The target is a DUF3126 family protein from Hyphomicrobiales.

Target sequence: MKPEEIKKLDAYFKRMFGPSFAVRARPRKDDSCEVYRNDEFVGVVYLDDEDGDRSFNFSMAILDVDLDA

Starting nanobody binder, numbered sequentially along the chain: DVQLVESGGGLVHPGGSLRLSCAASGRFVSSYVMGWFRQAPGKDREFVAAISWRSGSTYYADSVQGRFTISRDNDKNSVYLQMNSLKPEDTAVYYCAAEPSRTILRSAEEYDYWGRGTQVTVSS

Predicted complex (target, then binder):
Amino acid sequence: MKPEEIKKLDAYFKRMFGPSFAVRARPRKDDSCEVYRNDEFVGVVYLDDEDGDRSFNFSMAILDVDLDA
Amino acid sequence: DVQLVESGGGLVHPGGSLRLSCAASGRFVSSYVMGWFRQAPGKDREFVAAISWRSGSTYYADSVQGRFTISRDNDKNSVYLQMNSLKPEDTAVYYCAAEPSRTILRSAEEYDYWGRGTQVTVSS
């Protein structure tokens, strides 16, 4: 992903979910980026660029222990 | 970002034991999956074991199941690999790895953060 795309995703997550969210580049992976809430990792955004139809898919694994709060 | 330092490697006879340590420093240790990988001369890095820092869930390669135990110490930000019943084929450089993840990761290419490695030699 390009730095400008990560910047736009960061702004999008802050608009959609609030200022506690941040989107960060991955050190060695350019097809995805990391999503954090209050410095806690919550998931990954993957770029899906099939046939010029670009989308950004956010995936968060929610574990069984996360449901017991 | 996270920095990883392995220790505890050495020379041991077959059937012996060693305990490896991986000290983590930096942010988000509670967000990481921590893994041990090993690389014998002339071979690719091989998955050994992983632990989710958040959940405590563990996973082991078949070749070490029942002999190796991965554990964590939240207070020391450290991960340990207890290696029992060591065999000559366990001889390798052992690497600690970390990746932000909510699930176990078993492939080396999934991890961005790596230590320098510690040598383990199992020989008569």
């Amino acid at each position: 992903m390009k730095p400008e795309e990560i910047k736009k995703l960061d702004a999008y997550f802050k608009r959609m979910f609030g200022p506690s969210f941040a989107v960060r580049a991955r050190p060695r992976k350019d097809d995805s980026c990391e999503v954090y809430r209050n410095d806690e990792f919550v998931g990954v955004v993957y770029l899906d660029d099939e046939d010029g139809d670009r989308s950004f898919n956010f995936s968060m694994a929610i574990l069984d222990v996360d449901l017991d709060a | 970002d996270v920095q990883l330092v392995e220790s505890g490697g050495g020379l041991v006879h077959p059937g012996g034991s060693l305990r490896l340590s991986c000290a983590a420093s930096g942010r988000f240790v509670s967000s990481y999956v921590m893994g041990w990988f090993r690389q014998a001369p002339g071979k690719d890095r091989e998955f050994v074991a992983a632990i989710s820092w958040r959940s405590g869930s563990t996973y082991y390669a078949d070749s070490v199941q029942g002999r190796f135990t991965i554990s964590r110490d939240n207070d020391k930000n450290s991960v340990y690999l207890q290696m029992n019943s060591l065999k000559p084929e366990d001889t390798a450089v052992y690497y600690c790895a970390a990746e932000p993840s909510r699930t176990i990761l078993r492939s080396a290419e999934e991890y961005d953060y790596w230590g320098r490695g510690t040598q383990v030699t199992v020989s008569s």

All structures and effects described here were predicted by comparing computed models, and none was measured.

## Variant 1: F28→K, Y32→W, E99→G

In the starting binder, F28 rested against target R24, Y36 and D39, while Y32 had no lasting contact. E99 formed salt bridges with target R26 and K29 but lay near the like-charged E34.

The modelled interaction became much stronger, making this variant the running best. The pose shifted: W32 packed on target F41, K28 and G99 made no steady contacts, and binder R27 left target D39 for a salt bridge with E34 and a hydrogen bond to Y36. Removing the acid at 99 may have made E34 more accessible, though no mutation was tested alone.

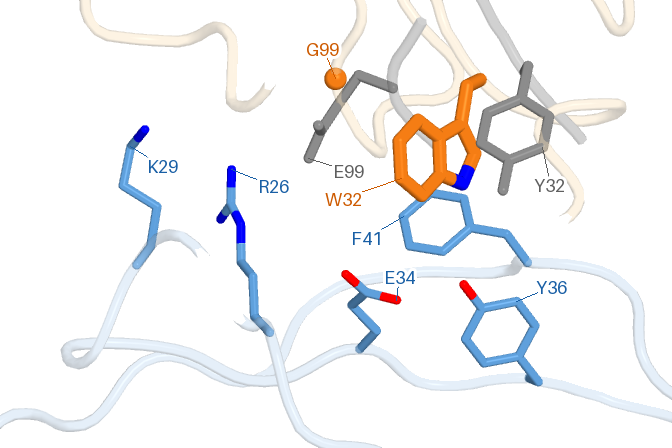
E99→G and Y32→W near target R26, K29, E34 and F41, with old side chains gray, new ones orange and target residues blue. Dashes in these pictures mark polar contacts in a single prediction; a bond that most other predictions lack is treated as absent in the text.

## Variant 2: S31→D, S55→H, P100→N

Binder S31 lay against target F41, S55 grazed L63 and V65, and P100 packed on R26, E34 and F41.

These mutations were predicted to impair binding severely. New hydrogen bonds linked D31 to the target's F41 backbone and N100 to its E34 and Y36, and H55 packed on V65. However, binder D31 sat near the acidic target E40, and W32 lost its contact with F41. Repulsion and the loss of proline's rigidity may have outweighed the added bonds.

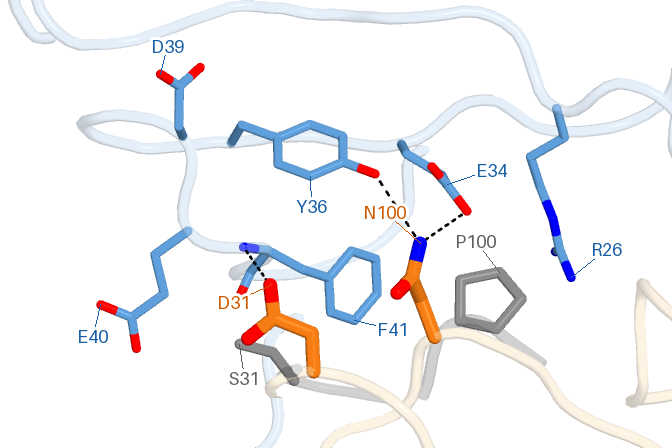
P100→N and S31→D beside target E34, Y36, E40 and F41.

## Variant 3: E109→Y, Y113→E

Binder E109 only brushed target K29, and Y113 packed on target R28.

The modelled interaction weakened. Y109 packed on K29 and made a backbone hydrogen bond to it. E113 formed a salt bridge with target R28, but binder D1 lost its own, so the new charge pair may merely have replaced an existing one.

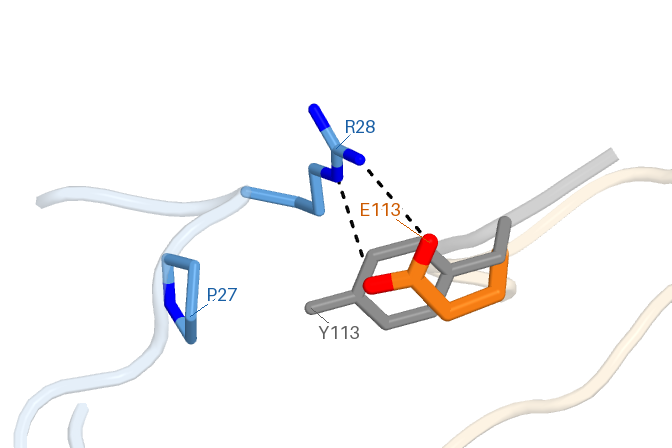
Y113→E next to target P27 and R28.

## Variant 4: S31→R, Y113→D

The binder's S31 and Y113 rested on target F41 and R28, respectively.

Predicted binding fell sharply. R31 lay across target D39, E40 and F41, bonding to the D39 backbone, and D113 paired with target R28. Meanwhile, binder R102 lost contacts with F41 and A61, and Y111 lost its backbone bond to K29. Both new charges suited their surroundings, but fitting them in may have disturbed CDR3.

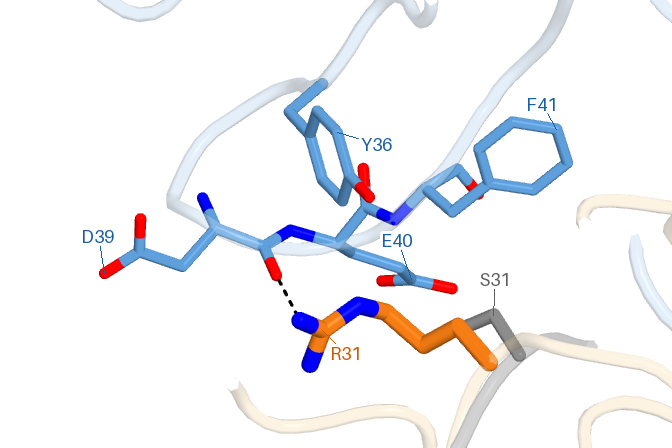
S31→R alongside target D39, E40 and F41.

## Variant 5: R54→Y, S101→T, E109→A

In CDR2, R54 formed salt bridges with target E40 and D66 and packed on L63 and V65. Binder S101 and E109 had only glancing contacts with target F41 and K29.

The variant was predicted to impair binding greatly, and no reliable pose emerged. Losing the arginine is a plausible cause, since tyrosine cannot supply a positive charge to these acidic partners.

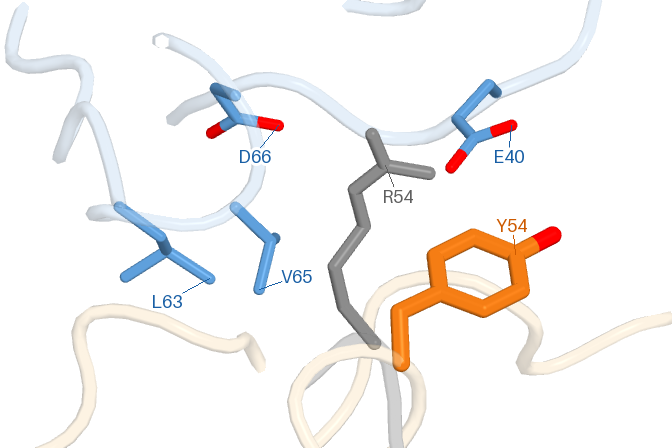
R54→Y, superposed on the earlier pose, with target E40, L63, V65 and D66.

## Variant 6: W32→Y, A108→L

Binder W32 packed on target F41, whereas A108 had no persistent partner.

The modelled interaction was far weaker. The restored Y32 touched F41 and hydrogen-bonded to target E34 and Y36, while L108 made no steady contact. Binder R27 now lay near the like-charged target R24, and R102 lost contacts with F41 and A61. Tryptophan's larger ring may seat the loops better, although L108 could share the blame.

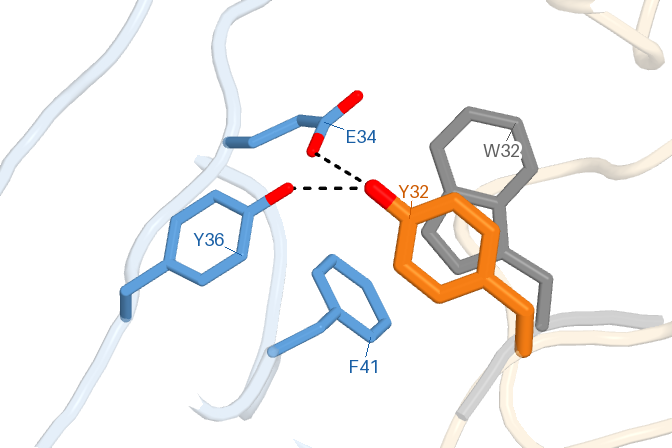
W32→Y among target E34, Y36 and F41.

## Variant 7: W53→M, A108→P

Neither W53 in CDR2 nor A108 in CDR3 touched the target consistently.

The pair was predicted to improve binding and was carried into the running best. The new residues also lacked steady contacts. Elsewhere, binder S31 gained packing on target E40, W32 a hydrogen bond to Y36, and R102 packing on M60. A few contacts disappeared, including the bond from R102 to the F41 backbone, which was evidently dispensable. The benefit was probably indirect, perhaps through proline stiffening CDR3.

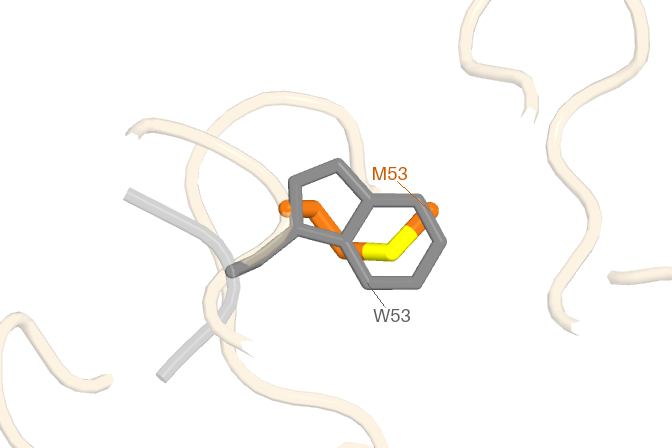
W53→M, with no target residue near enough to be drawn.

## Variant 8: K28→D, T103→I

Binder K28 had no stable contact, and T103 skimmed target A61 and L63.

The modelled interaction grew stronger, and this variant became the running best. Binder D28 remained without a partner, and I103 still only skimmed the same residues. Isoleucine may suit that nonpolar patch, but the contacts do not explain the gain.

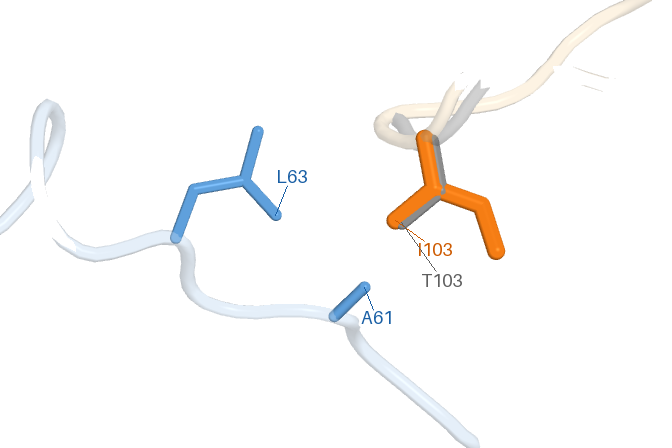
T103→I near target A61 and L63.

## Variant 9: S31→Y, W32→G

Binder S31 now packed on target E40 and hydrogen-bonded to the F41 backbone, while W32 bonded to Y36.

A large loss of predicted binding followed. Y31 and G32 made only faint contacts and kept neither hydrogen bond. Binder R102 also lost its salt bridge with target E40, and P100 its packing on E34. Exchanging the small and large side chains probably spoiled the fit of CDR1.

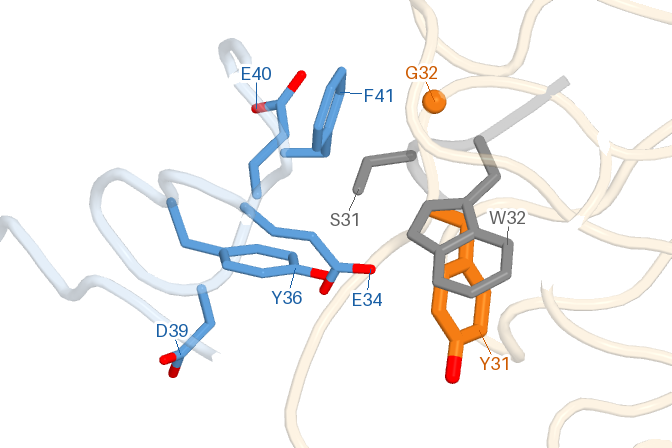
S31→Y and W32→G facing target Y36, E40 and F41.

## Variant 10: R27→Y, R102→E, Y113→L

Binder R27 engaged target E34 and Y36, and Y113 lay on target R28. R102 formed salt bridges with target E40 and D66, packed on F41, V42, M60 and A61, and hydrogen-bonded to the A61 backbone.

Binding was predicted to suffer greatly, with no dependable pose. The mutations removed positive charges from acidic surroundings, and glutamate at 102 would be expected to repel E40 and D66.

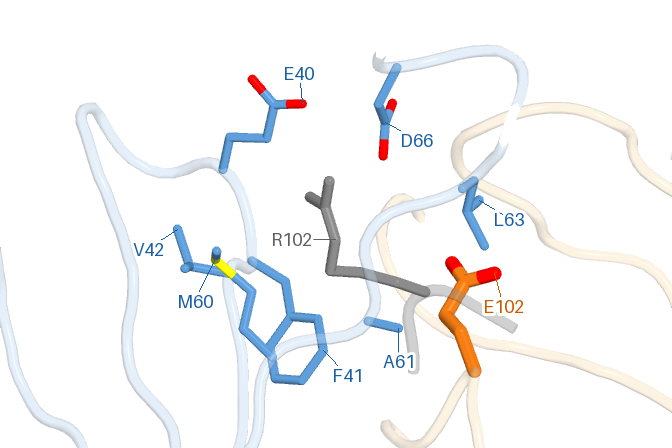
R102→E with target E40, F41, V42, M60, A61 and D66.

## Variant 11: P100→A, Y113→N

In CDR3, P100 sat against target E34 and F41, and Y113 against target R28.

The modelled interaction weakened markedly. A100 retained only F41, N113 had no steady partner, and binder E109 lost its backbone bond to target K29. Both replacements removed rings, probably costing packing surface and, at 100, loop rigidity.

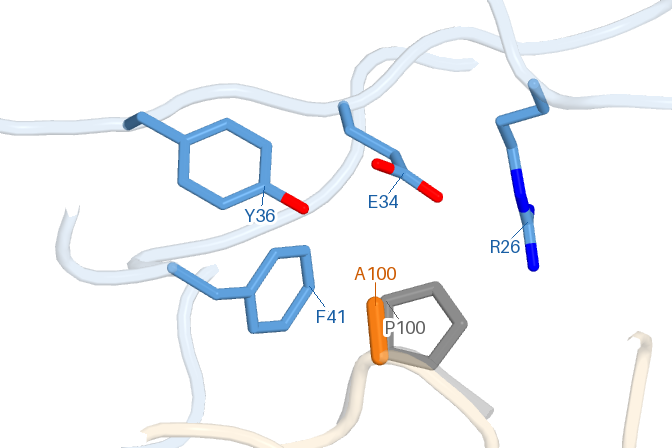
P100→A beside target R26, E34, Y36 and F41.

## Variant 12: W32→K, E109→L

Binder W32 hydrogen-bonded to target Y36, and E109 made a backbone hydrogen bond with target K29.

The mutations were predicted to impair binding heavily, leaving the pose uncertain. Flexible lysine is a poor substitute for a flat indole ring. Leucine could in principle keep the backbone bond, but offers no negative charge near K29.

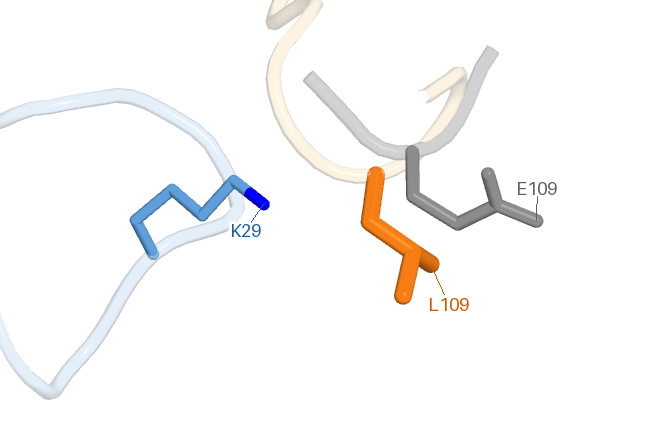
E109→L next to target K29.

## Variant 13: S52→N, S107→K

Neither binder serine had a regular contact with the target.

The modelled interaction nevertheless became much weaker, and no convincing pose was found. The contacts offer no explanation, though these small residues may help the loops keep their shapes.

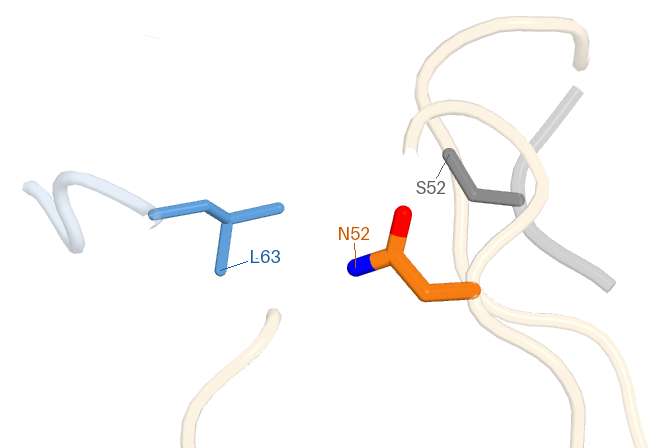
S52→N in the vicinity of target L63.

## Variant 14: W32→L, E109→Q

The binder's W32 side chain bonded to target Y36, and E109 met target K29 through a backbone bond.

Predicted binding dropped steeply, without a trustworthy pose. Leucine is hydrophobic but lacks tryptophan's broad ring and hydrogen-bond donor, which may both matter here. Glutamine kept the shape of E109 but removed its charge, so a contribution from that mutation remains possible.

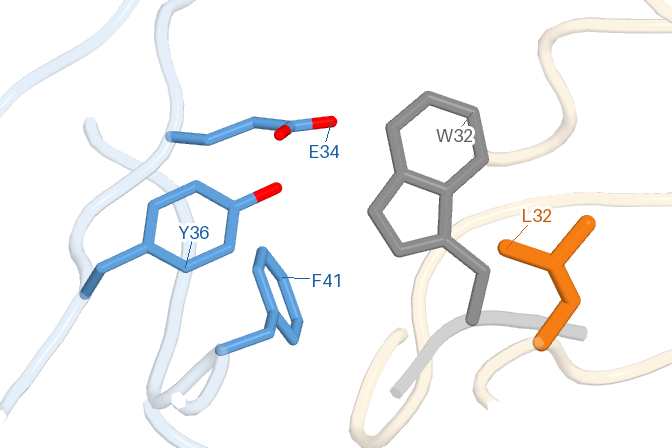
W32→L near target E34, Y36 and F41.

## Variant 15: R54→N, D112→W

Binder R54 paired with target D66. D112 formed a salt bridge with target R26 and packed on R28 and K29, although it lay near the acidic E34.

This combination was predicted to impair binding substantially and gave no reliable pose. Any relief of repulsion from E34 was probably outweighed by losing the charge pairs or by crowding from tryptophan.

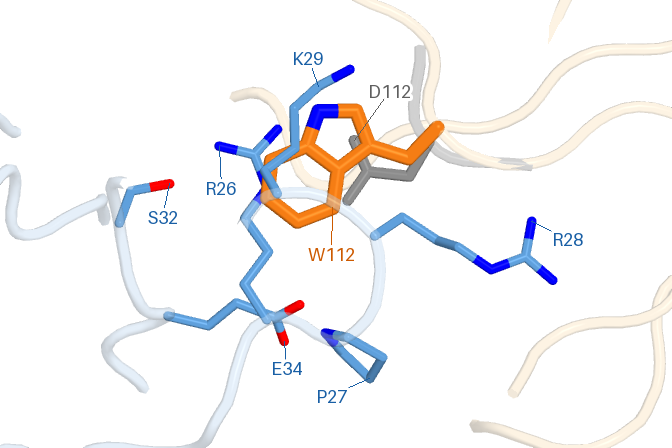
D112→W, superposed on the earlier pose, with target R26, R28, K29 and E34.

## Variant 16: S31→N, R102→I, Y113→E

Binder S31 contacted target E40 and the F41 backbone, and Y113 packed on target R28. R102 linked target E40 and D66 while lying against F41, V42, M60 and A61.

The modelled interaction was greatly weakened, and its geometry could not be established. Isoleucine has neither the reach nor the charge of arginine, suggesting that nonpolar packing alone is insufficient at 102, though the other mutations may have contributed.

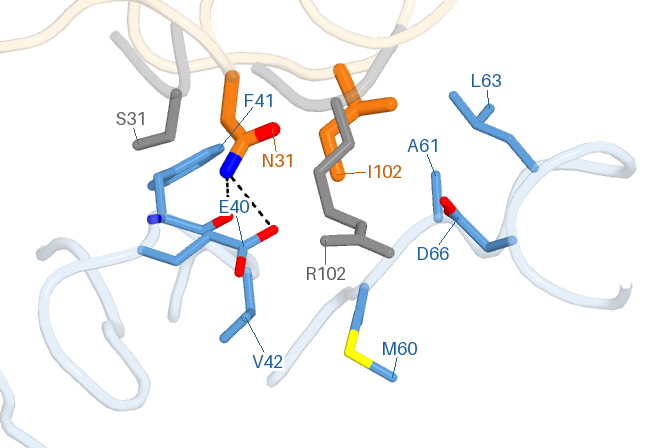
R102→I and S31→N with target E40, F41, M60, A61 and D66.

## Variant 17: E110→D, Y111→H

Binder E110 made slight contact with target R26, and Y111 formed a backbone hydrogen bond with target K29.

Although chemically modest, the mutations were predicted to impair binding badly, and the pose became uncertain. Side-chain changes need not break a backbone bond, so the cause may lie in how these residues support CDR3.

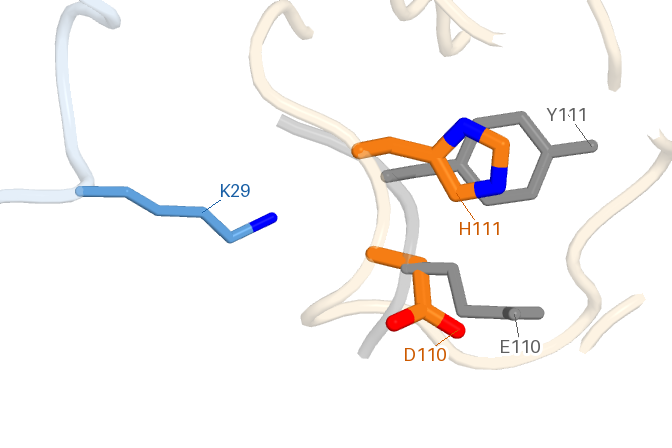
Y111→H and E110→D near target K29.

## Variant 18: Y111→N, D112→E

Binder Y111 held its backbone bond to target K29, while D112 paired with target R26 and lay against R28 and K29.

The modelled interaction became far weaker, with no credible pose. Glutamate preserved the charge at 112, so its extra length, the loss of the ring at 111, or both may have disrupted the loop.

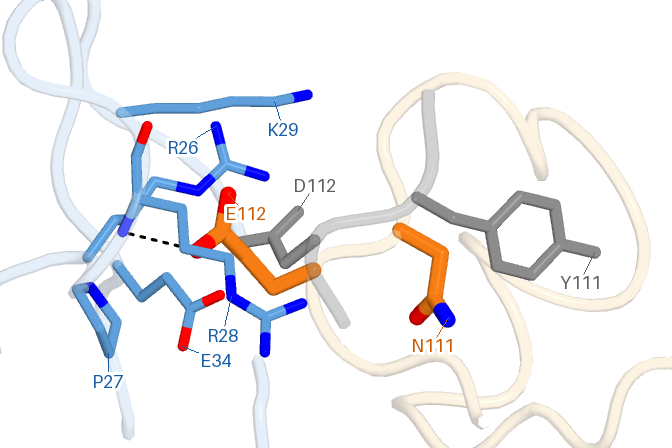
D112→E and Y111→N beside target R26, R28, K29 and E34.

## Variant 19: E109→Y, Y111→N

Both binder residues made backbone hydrogen bonds with target K29.

Predicted binding deteriorated sharply, and no pose could be assigned with confidence. E109→Y had been compatible with a defined pose in variant 3, on an earlier background, whereas every variant replacing Y111 lacked one. This tentatively points to the tyrosine at 111 as a structural support.

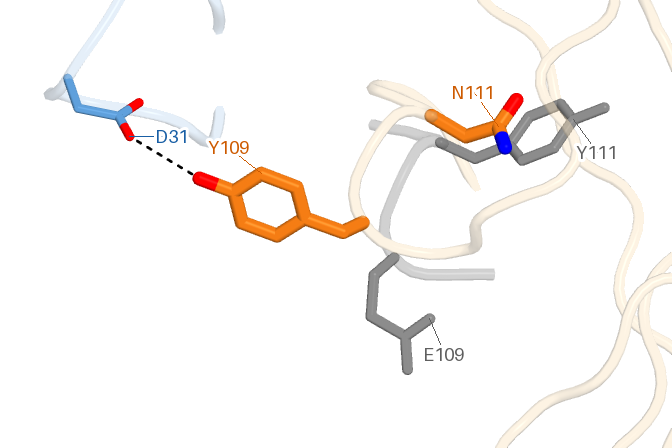
E109→Y and Y111→N with target D31.

## The resulting design

Variant 8 was the best overall, with a confidently modelled interface and much stronger predicted binding than the start. It carried F28→D, Y32→W, W53→M, E99→G, T103→I and A108→P.

Its sequence: DVQLVESGGGLVHPGGSLRLSCAASGRDVSSWVMGWFRQAPGKDREFVAAISMRSGSTYYADSVQGRFTISRDNDKNSVYLQMNSLKPEDTAVYYCAAGPSRIILRSPEEYDYWGRGTQVTVSS

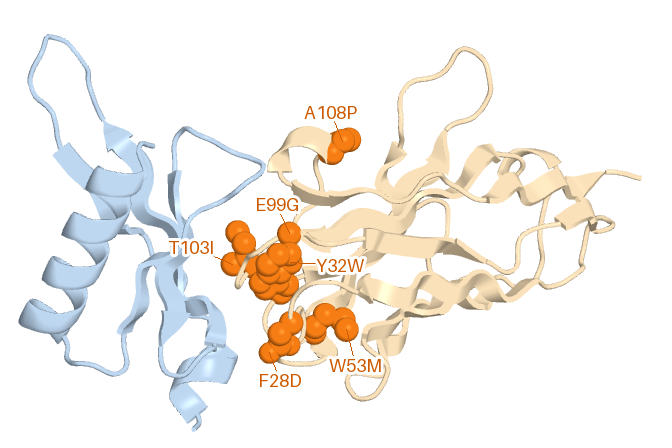
The final complex, with the target pale blue, the binder pale orange and side chains that differ from the start as orange spheres.

The predictions favor binder arginines facing the target's acids: R27 at E34, R54 at D66, and R102 between E40 and D66, where its long chain also packs on F41, V42, M60 and A61. Around target Y36 and F41, they favor a small serine at binder position 31, a tryptophan at 32 and a rigid proline at 100, with glycine at 99 in place of an acid near E34. The target's basic loop from R26 to K29 is best met by the binder's short acidic D112, the aromatic Y113, and backbone bonds from E109 and Y111.

Because mutations always came in groups, these preferences remain inferences. The models argue against removing the interface arginines, enlarging position 31, or replacing the rings at 32, 100, 111 and 113, even where a substitute offers a new hydrogen bond or salt bridge.